Tuning a minibinder against a rice BRCT domain

The target is a BRCT domain from the putative DNA ligase 4 of rice, Oryza sativa subsp. japonica. The site is a mostly helical surface, and the binder facing it is a 66-residue minibinder.

Target sequence: ERFCFFQGCCVYFYHAPLVNADYNVISDLALKRVKQDLTMHGGQVCSILAPATHLIIVSVLQAYNFDMLYKSLPPAERRYLHDKRLQVVSNKWLEDSVEKQTRLPETTYSL

Starting binder: QLEILFKKVEKKFSDRQKVVFRKYVKIFKRIIDNVRKNGGKLKMSKEDQLRAFRSIVFDVAQVPNQ

This is the structural model for those sequences.
Amino acid sequence: ERFCFFQGCCVYFYHAPLVNADYNVISDLALKRVKQDLTMHGGQVCSILAPATHLIIVSVLQAYNFDMLYKSLPPAERRYLHDKRLQVVSNKWLEDSVEKQTRLPETTYSL
Amino acid sequence: QLEILFKKVEKKFSDRQKVVFRKYVKIFKRIIDNVRKNGGKLKMSKEDQLRAFRSIVFDVAQVPNQ
């Protein structure tokens, strides 16, 4: 079906834990929204990085820090951050793709 | 100008939805104030603010209408 434009995407979501509880509340809402959009359109949420085709940085409310992302992963998973086939993109890619009702090129959203 | 948007959107929600919406708006306002006071580590563009607001609206809309 053409509305399954995320078919084949397995997405690992990163959202840095913040000391400020208010940011966590808003970030959790953003994360909930983008996960629903993904699965509604044929994509899958990945709980580990190994099978992921995409790593989405939920950065709407906070600065992104690579060292924090790296440390958030189990040591065995960290090597996959360097896999050139992994698409590392902002959550704008997902949100804009839904708005346009098509999987947009990831390159303009690359982090 | 965000306050005008908050009031406009709030009018469209049921009484139960308004309670949840006001709770999130209070949190969102604290975030915006904190970003304004914080030099350097946190950035929240106007586009980022709108995205966060849309996520609030999305979640509030899931509360059953009464």

On the target, Tyr23, Val25, Ile26 and Leu29 form a hydrophobic strip, with Asp22 at one end and Lys32 and Arg33 at the other. Glu95, Asp96 and Glu99 make an acidic patch nearby. The binder meets this site mainly with its second and third helices.

All structures and outcomes here are computed, not measured. Each mutant is compared with the parent sequence, meaning the best design so far, and every mutation is in the binder.

What does R30H do? Arg30, on the binder's second helix, forms a salt bridge with target Asp22. The mutant ranks far worse, and its position on the target is too uncertain to read contacts from. Histidine is shorter and mostly uncharged, so the starting design may depend on that ion pair.

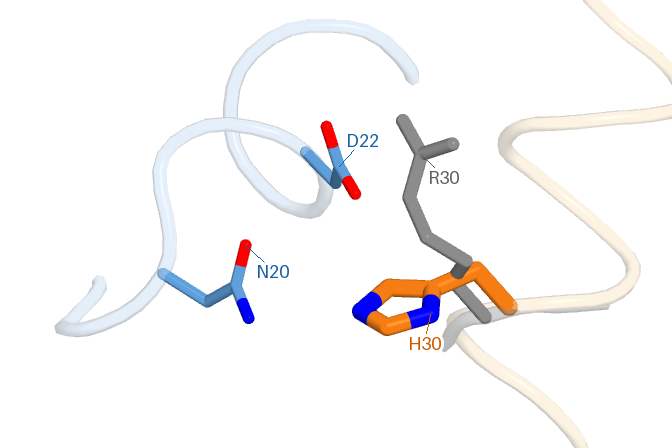
R30H beside target Asn20 and Asp22, with the old side chain gray, the new one orange and target residues blue. The close-ups each come from a single predicted structure, whose polar contacts are dashed; the text goes by what most predictions agree on, which may be fewer bonds.

How about I27V, R30L and N34H together? Binder Ile27 rests against target Asp22 and Ile26, Arg30 pairs with Asp22, and Asn34 hydrogen-bonds to target Tyr23. This combination is predicted to bind much worse, and no reliable complex emerges. Losing the salt bridge could contribute, but the three effects cannot be separated.

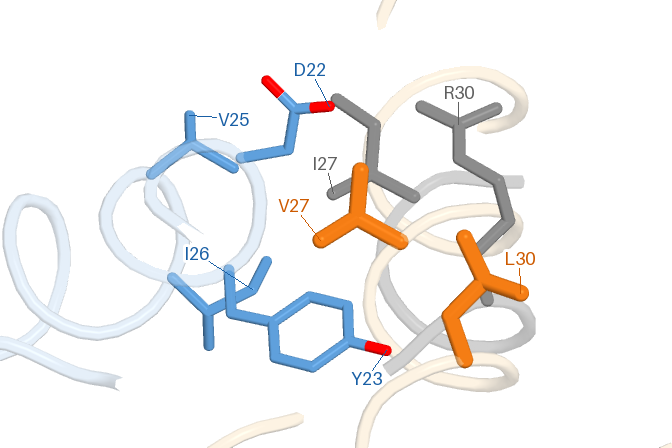
I27V and R30L with target Asp22, Tyr23, Val25 and Ile26.

What happens with R30M, which swaps the partner of target Asp22 for a long, neutral side chain? The mutation is computed to be strongly unfavorable, again without a dependable binding mode. Length and flexibility apparently cannot replace arginine's charge in this parent sequence.

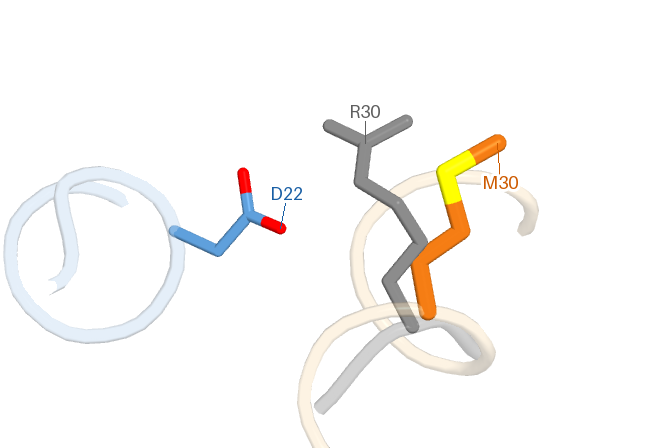
R30M laid onto the parent's pose, next to target Asp22.

How does D59V fare? Asp59, on the binder's third helix, lies against target Leu29 and forms a salt bridge with Lys32. The mutant ranks far better and becomes the parent sequence. Val59 gives up the salt bridge but keeps the Leu29 contact, and binder Ile56 now meets that leucine too. A nonpolar side chain probably suits this spot because aspartate pays to shed water beside a hydrophobic neighbor.

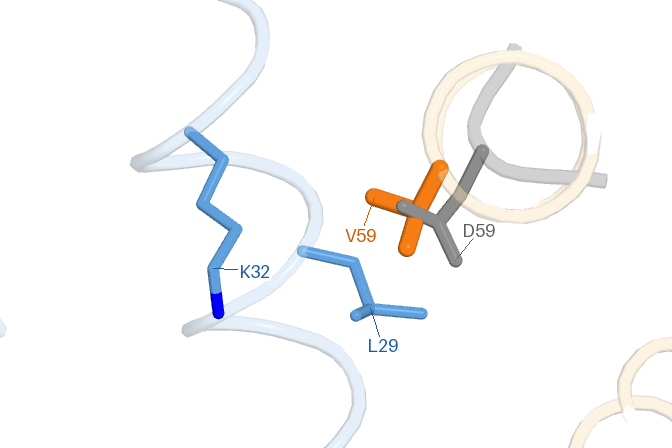
D59V with target Leu29 and Lys32.

What comes of F28L, I31V and L42N? Binder Phe28 has no consistent target contact, Ile31 sits on target Asp22, Tyr23 and Ile26, and the binder's loop residue Leu42 grazes target Tyr23 and Leu61. The trio is expected to enhance affinity, and all three mutations join D59V in the parent sequence.

Leu28 now reaches target Ile26, Val31 keeps the isoleucine's partners, and Asn42 only brushes Leu61. Elsewhere, binder Ile27 gains target Val25, binder Val35 gains Tyr23, and binder Ser55 trades target Ala30 for Arg33, while binder Ile56 loses its packing on Ile26 and Leu29. The second helix may fit the strip more closely, though no single mutation can take the credit.

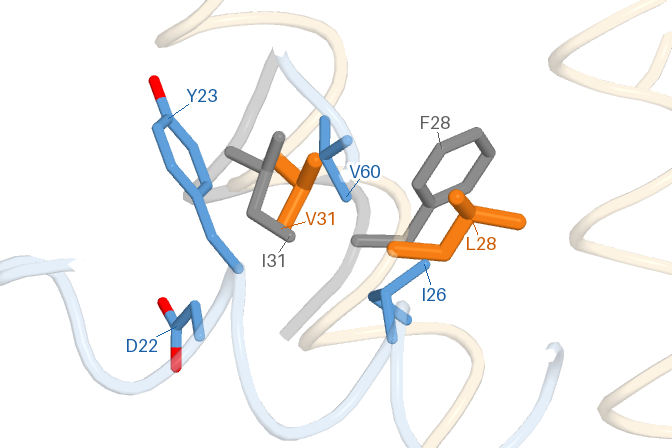
I31V and F28L with target Asp22, Tyr23, Ile26 and Val60.

And N34M, E47Y and R51N? Binder Asn34 touches target Tyr23. At the target's acidic patch, binder Glu47 sits near the like charges of Asp96 and Glu99, while binder Arg51 forms salt bridges with both and leans on Glu95. This mutant is predicted to bind worse. Met34 spreads over target Asn20, Asp22 and Tyr23, and Tyr47 hardly reaches the patch. Asn51 keeps Glu95 and makes a backbone hydrogen bond with target Arg33. The lost salt bridges plausibly outweigh these gains.

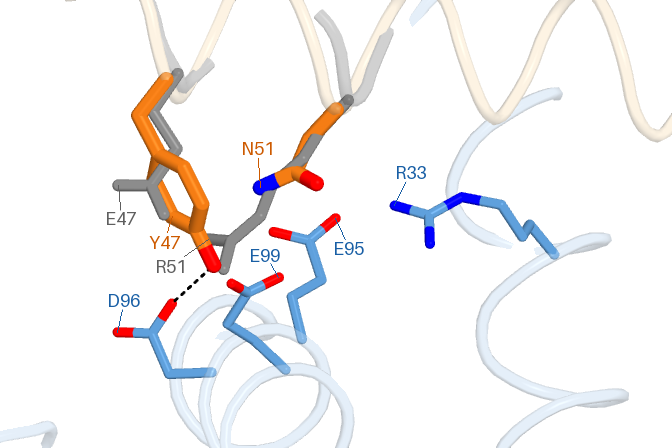
R51N and E47Y with target Arg33, Glu95, Asp96 and Glu99.

What if V59D restores the original aspartate? Binder Val59 currently nestles against target Leu29 and Lys32. The reversal is expected to reduce affinity sharply. Asp59 still touches Leu29 and regains its salt bridge, while binder Phe58 loses contact with Lys32. In two backgrounds, then, nonpolar packing here appears to be worth more than the ion pair.

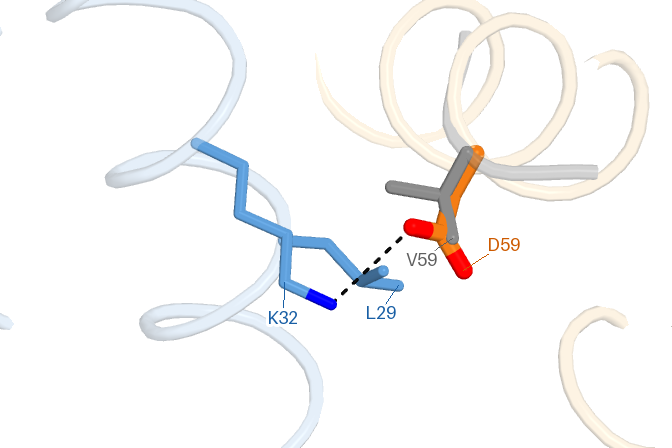
V59D with target Leu29 and Lys32.

What is the effect of S55D? The binder's small Ser55 lies against target Leu29 and Arg33. The mutant ranks worse. Asp55 contacts target Leu29 and Ala30, but brings its negative charge close to Glu95. Repulsion and partial burial of that charge are likely costs.

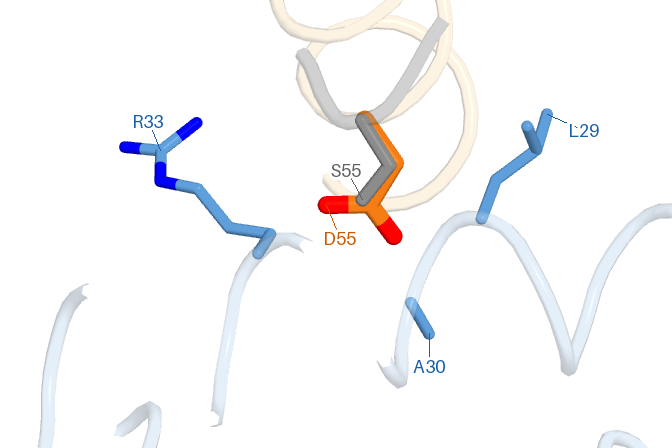
S55D with target Leu29, Ala30 and Arg33.

How does S55D behave alongside N34H and R54E? Binder Asn34 touches target Tyr23, Arg54 presses against the similarly charged target Arg33, and Ser55 meets Leu29 and Arg33. The set is computed to be unfavorable. His34 adds a hydrogen bond to Tyr23, and both new acids form salt bridges with Arg33. Yet Asp55 remains near target Glu95, so the cost seen with S55D alone may persist.

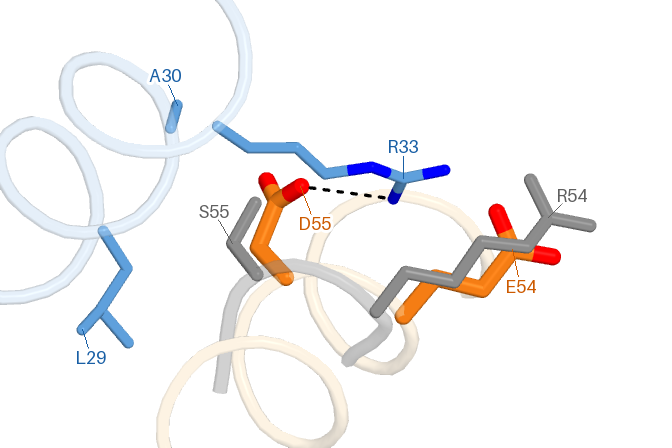
S55D and R54E with target Leu29, Ala30 and Arg33.

What does I56V change? Binder Ile56 makes only glancing contact with target Leu29. The mutant ranks about level with the parent sequence and is not kept. Val56 settles against Leu29, suggesting that either branched side chain serves here.

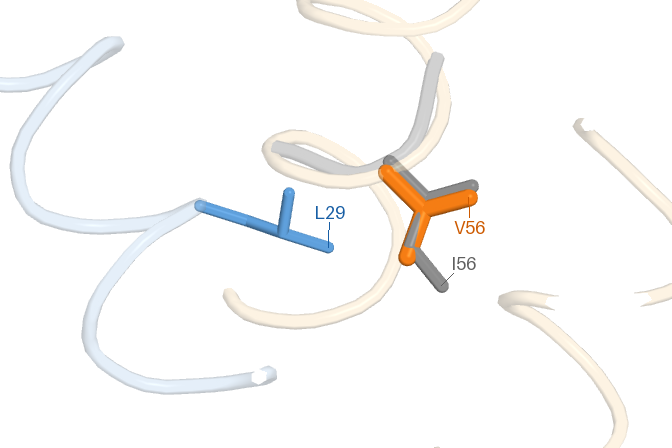
I56V with target Leu29.

Where do I27K, V31F and F58Y lead? Binder Ile27 and Val31 together cover target Asp22, Tyr23, Val25 and Ile26, while binder Phe58 lies across target Lys32, Arg33 and Gln36. Binding is predicted to be far worse, with no trustworthy placement of the binder. A charge on the hydrophobic strip or crowding at position 31 could be responsible, and the added hydroxyl at 58 cannot be ruled out.

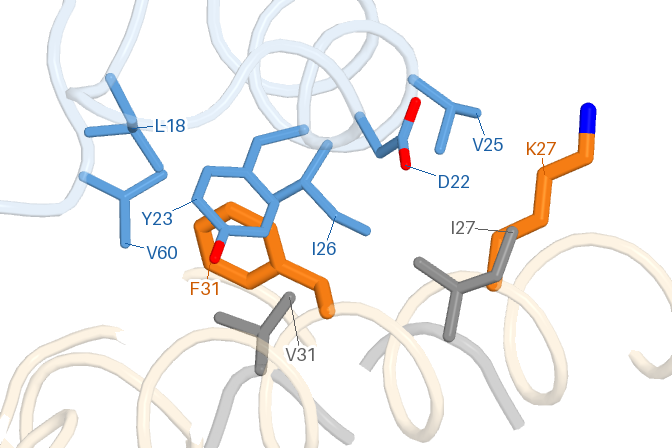
V31F and I27K with target Asp22, Tyr23, Val25, Ile26 and neighbors.

What about R30V? Binder Arg30 still forms its salt bridge with target Asp22. Predicted binding is essentially unchanged, and arginine stays. Val30 scarcely touches Asp22, so the bridge looks dispensable here, in contrast to the earlier results at this position. Perhaps the mutations adopted since then make the interface less reliant on it, although valine was never tried in the starting design.

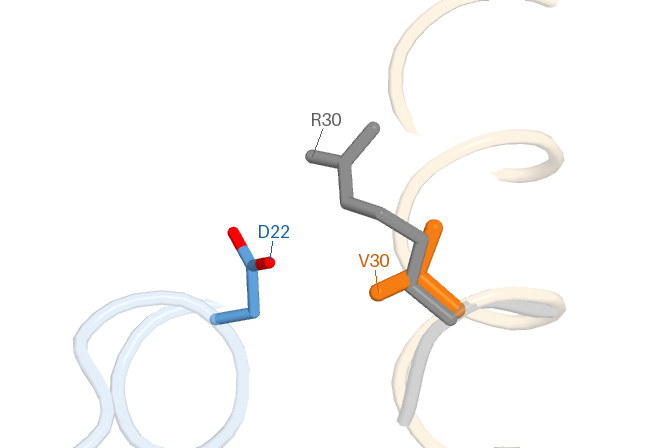
R30V with target Asp22.

How do Y24F, M44W and S55Q play out? Binder Tyr24 covers target Val25 and Leu29, Met44 in the binder's loop skims target Val60, and Ser55 meets Leu29 and Arg33. This mutant ranks far worse and yields no convincing bound arrangement. The larger side chains at 44 and 55 might not fit, but there are no contacts to test that idea against.

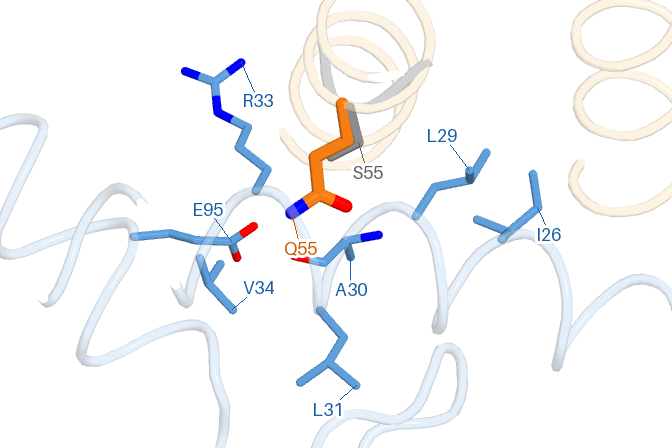
S55Q laid onto the parent's pose, among target residues including Leu29, Ala30, Arg33 and Glu95.

What follows from N34H, V35S and R54E? Binder Asn34 and Val35 both touch target Tyr23, and Arg54 abuts target Arg33. The combination is computed to be roughly neutral and is not carried forward. His34 hydrogen-bonds to Tyr23, Ser35 makes a backbone hydrogen bond with it, Glu54 pairs with Arg33, and binder Met44 meets target Val60. The new polar contacts may only repay the cost of displacing water. This also supports Asp55 as the liability in the earlier mutant sharing N34H and R54E.

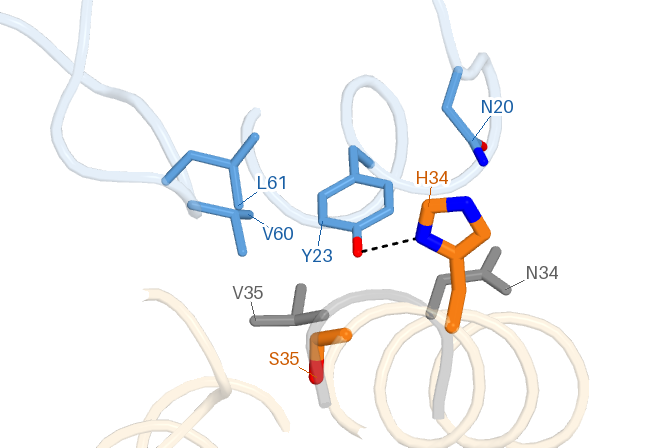
N34H and V35S with target Asn20, Tyr23, Val60 and Leu61.

What do L28S, V31M and F58L do? Binder Leu28 and Val31 share target Ile26, Val31 also touches Asp22 and Tyr23, and Phe58 spans target Lys32, Arg33 and Gln36. The mutations are expected to reduce affinity greatly, and the modelled complex is too uncertain to interpret. Altering the size or polarity of three packing residues at once probably spoils the fit.

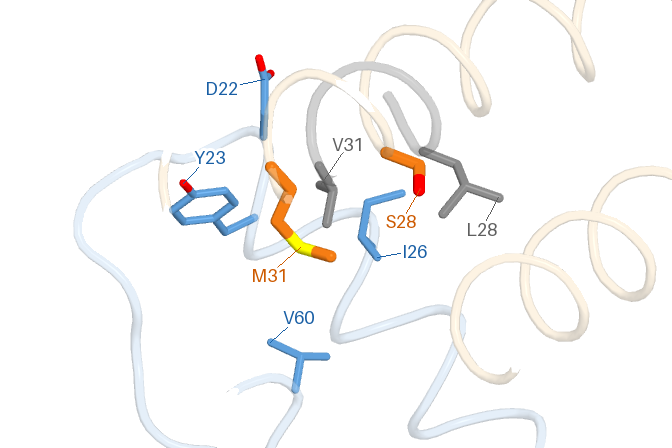
V31M and L28S with target Asp22, Tyr23, Ile26 and Val60.

How does a mutant with Y24M, R30H and A52W compare? Binder Tyr24 rests on target Val25 and Leu29, Arg30 pairs with Asp22, and Ala52 just reaches target Ile26. It ranks far worse. Met24 keeps only Leu29, His30 trades the salt bridge for a hydrogen bond, and Trp52 contacts target Ile26, Ala30, Ser59 and Val60. These contacts do not readily explain so large a drop, though tryptophan's bulk or the missing tyrosine ring may matter.

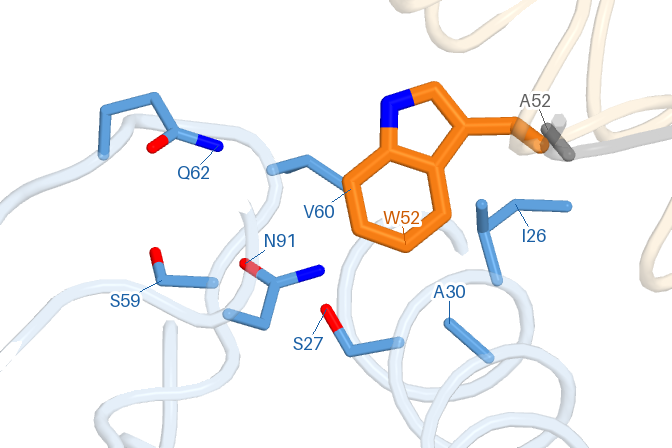
A52W among target residues including Ile26, Ala30, Ser59 and Val60.

What happens when R30M, R51G and R54K replace three binder arginines? They face target Asp22, the acidic patch and Arg33, respectively. The change is computed to be highly unfavorable. Met30 only grazes Asp22, Lys54 stays against Arg33, and Gly51 makes a backbone hydrogen bond with Arg33 but cannot bridge to target Asp96 and Glu99. Losing those bridges is a plausible cause, as is glycine's tendency to loosen a helix, but R30M was also costly on its own in the starting design.

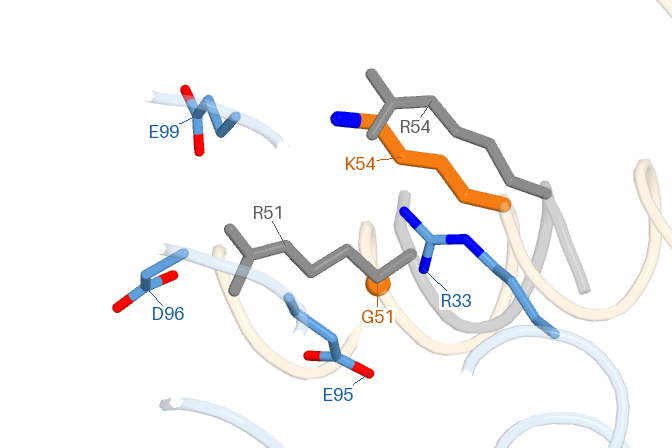
R51G and R54K with target Arg33, Glu95, Asp96 and Glu99.

The best design overall carries F28L, I31V, L42N and D59V. It ranks far better than the start, and its interface is predicted with confidence.

Final binder: QLEILFKKVEKKFSDRQKVVFRKYVKILKRVIDNVRKNGGKNKMSKEDQLRAFRSIVFVVAQVPNQ

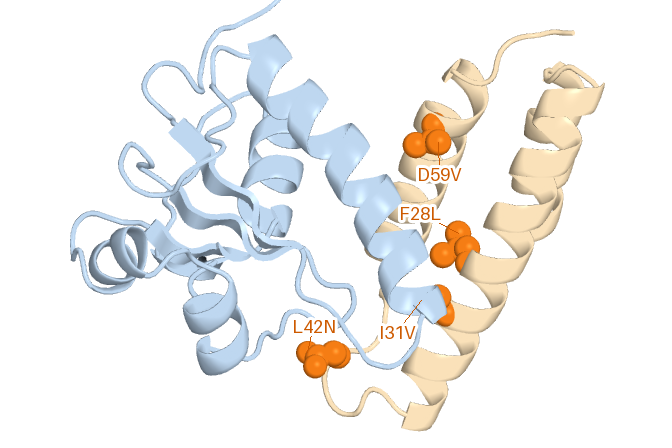
The final complex, with the target pale blue, the binder pale orange and the side chains changed from the start as orange spheres.

The predictions favor a binder that covers the target's hydrophobic strip with well-fitted nonpolar side chains. The clearest evidence is at binder position 59, where valine beside target Leu29 is strongly preferred to aspartate. On the second helix, the favored design uses aromatic Tyr24 and aliphatic Ile27, Leu28, Val31 and Val35. On the third, it keeps a small, neutral Ser55, lays Phe58 across target Lys32, Arg33 and Gln36, and offers a positive Arg51 to the acidic patch. Most of these preferences come from combined mutations and are therefore less certain.

Binder position 56 accepts isoleucine or valine, and arginine is the safe choice at 30, although the improved design tolerates valine there. The predictions argue against aspartate at 55 or 59 and, more tentatively, against removing Arg51, charging position 27 or adding bulk at 31 or 52. Extra salt bridges and hydrogen bonds do not by themselves bring better predicted binding on this surface.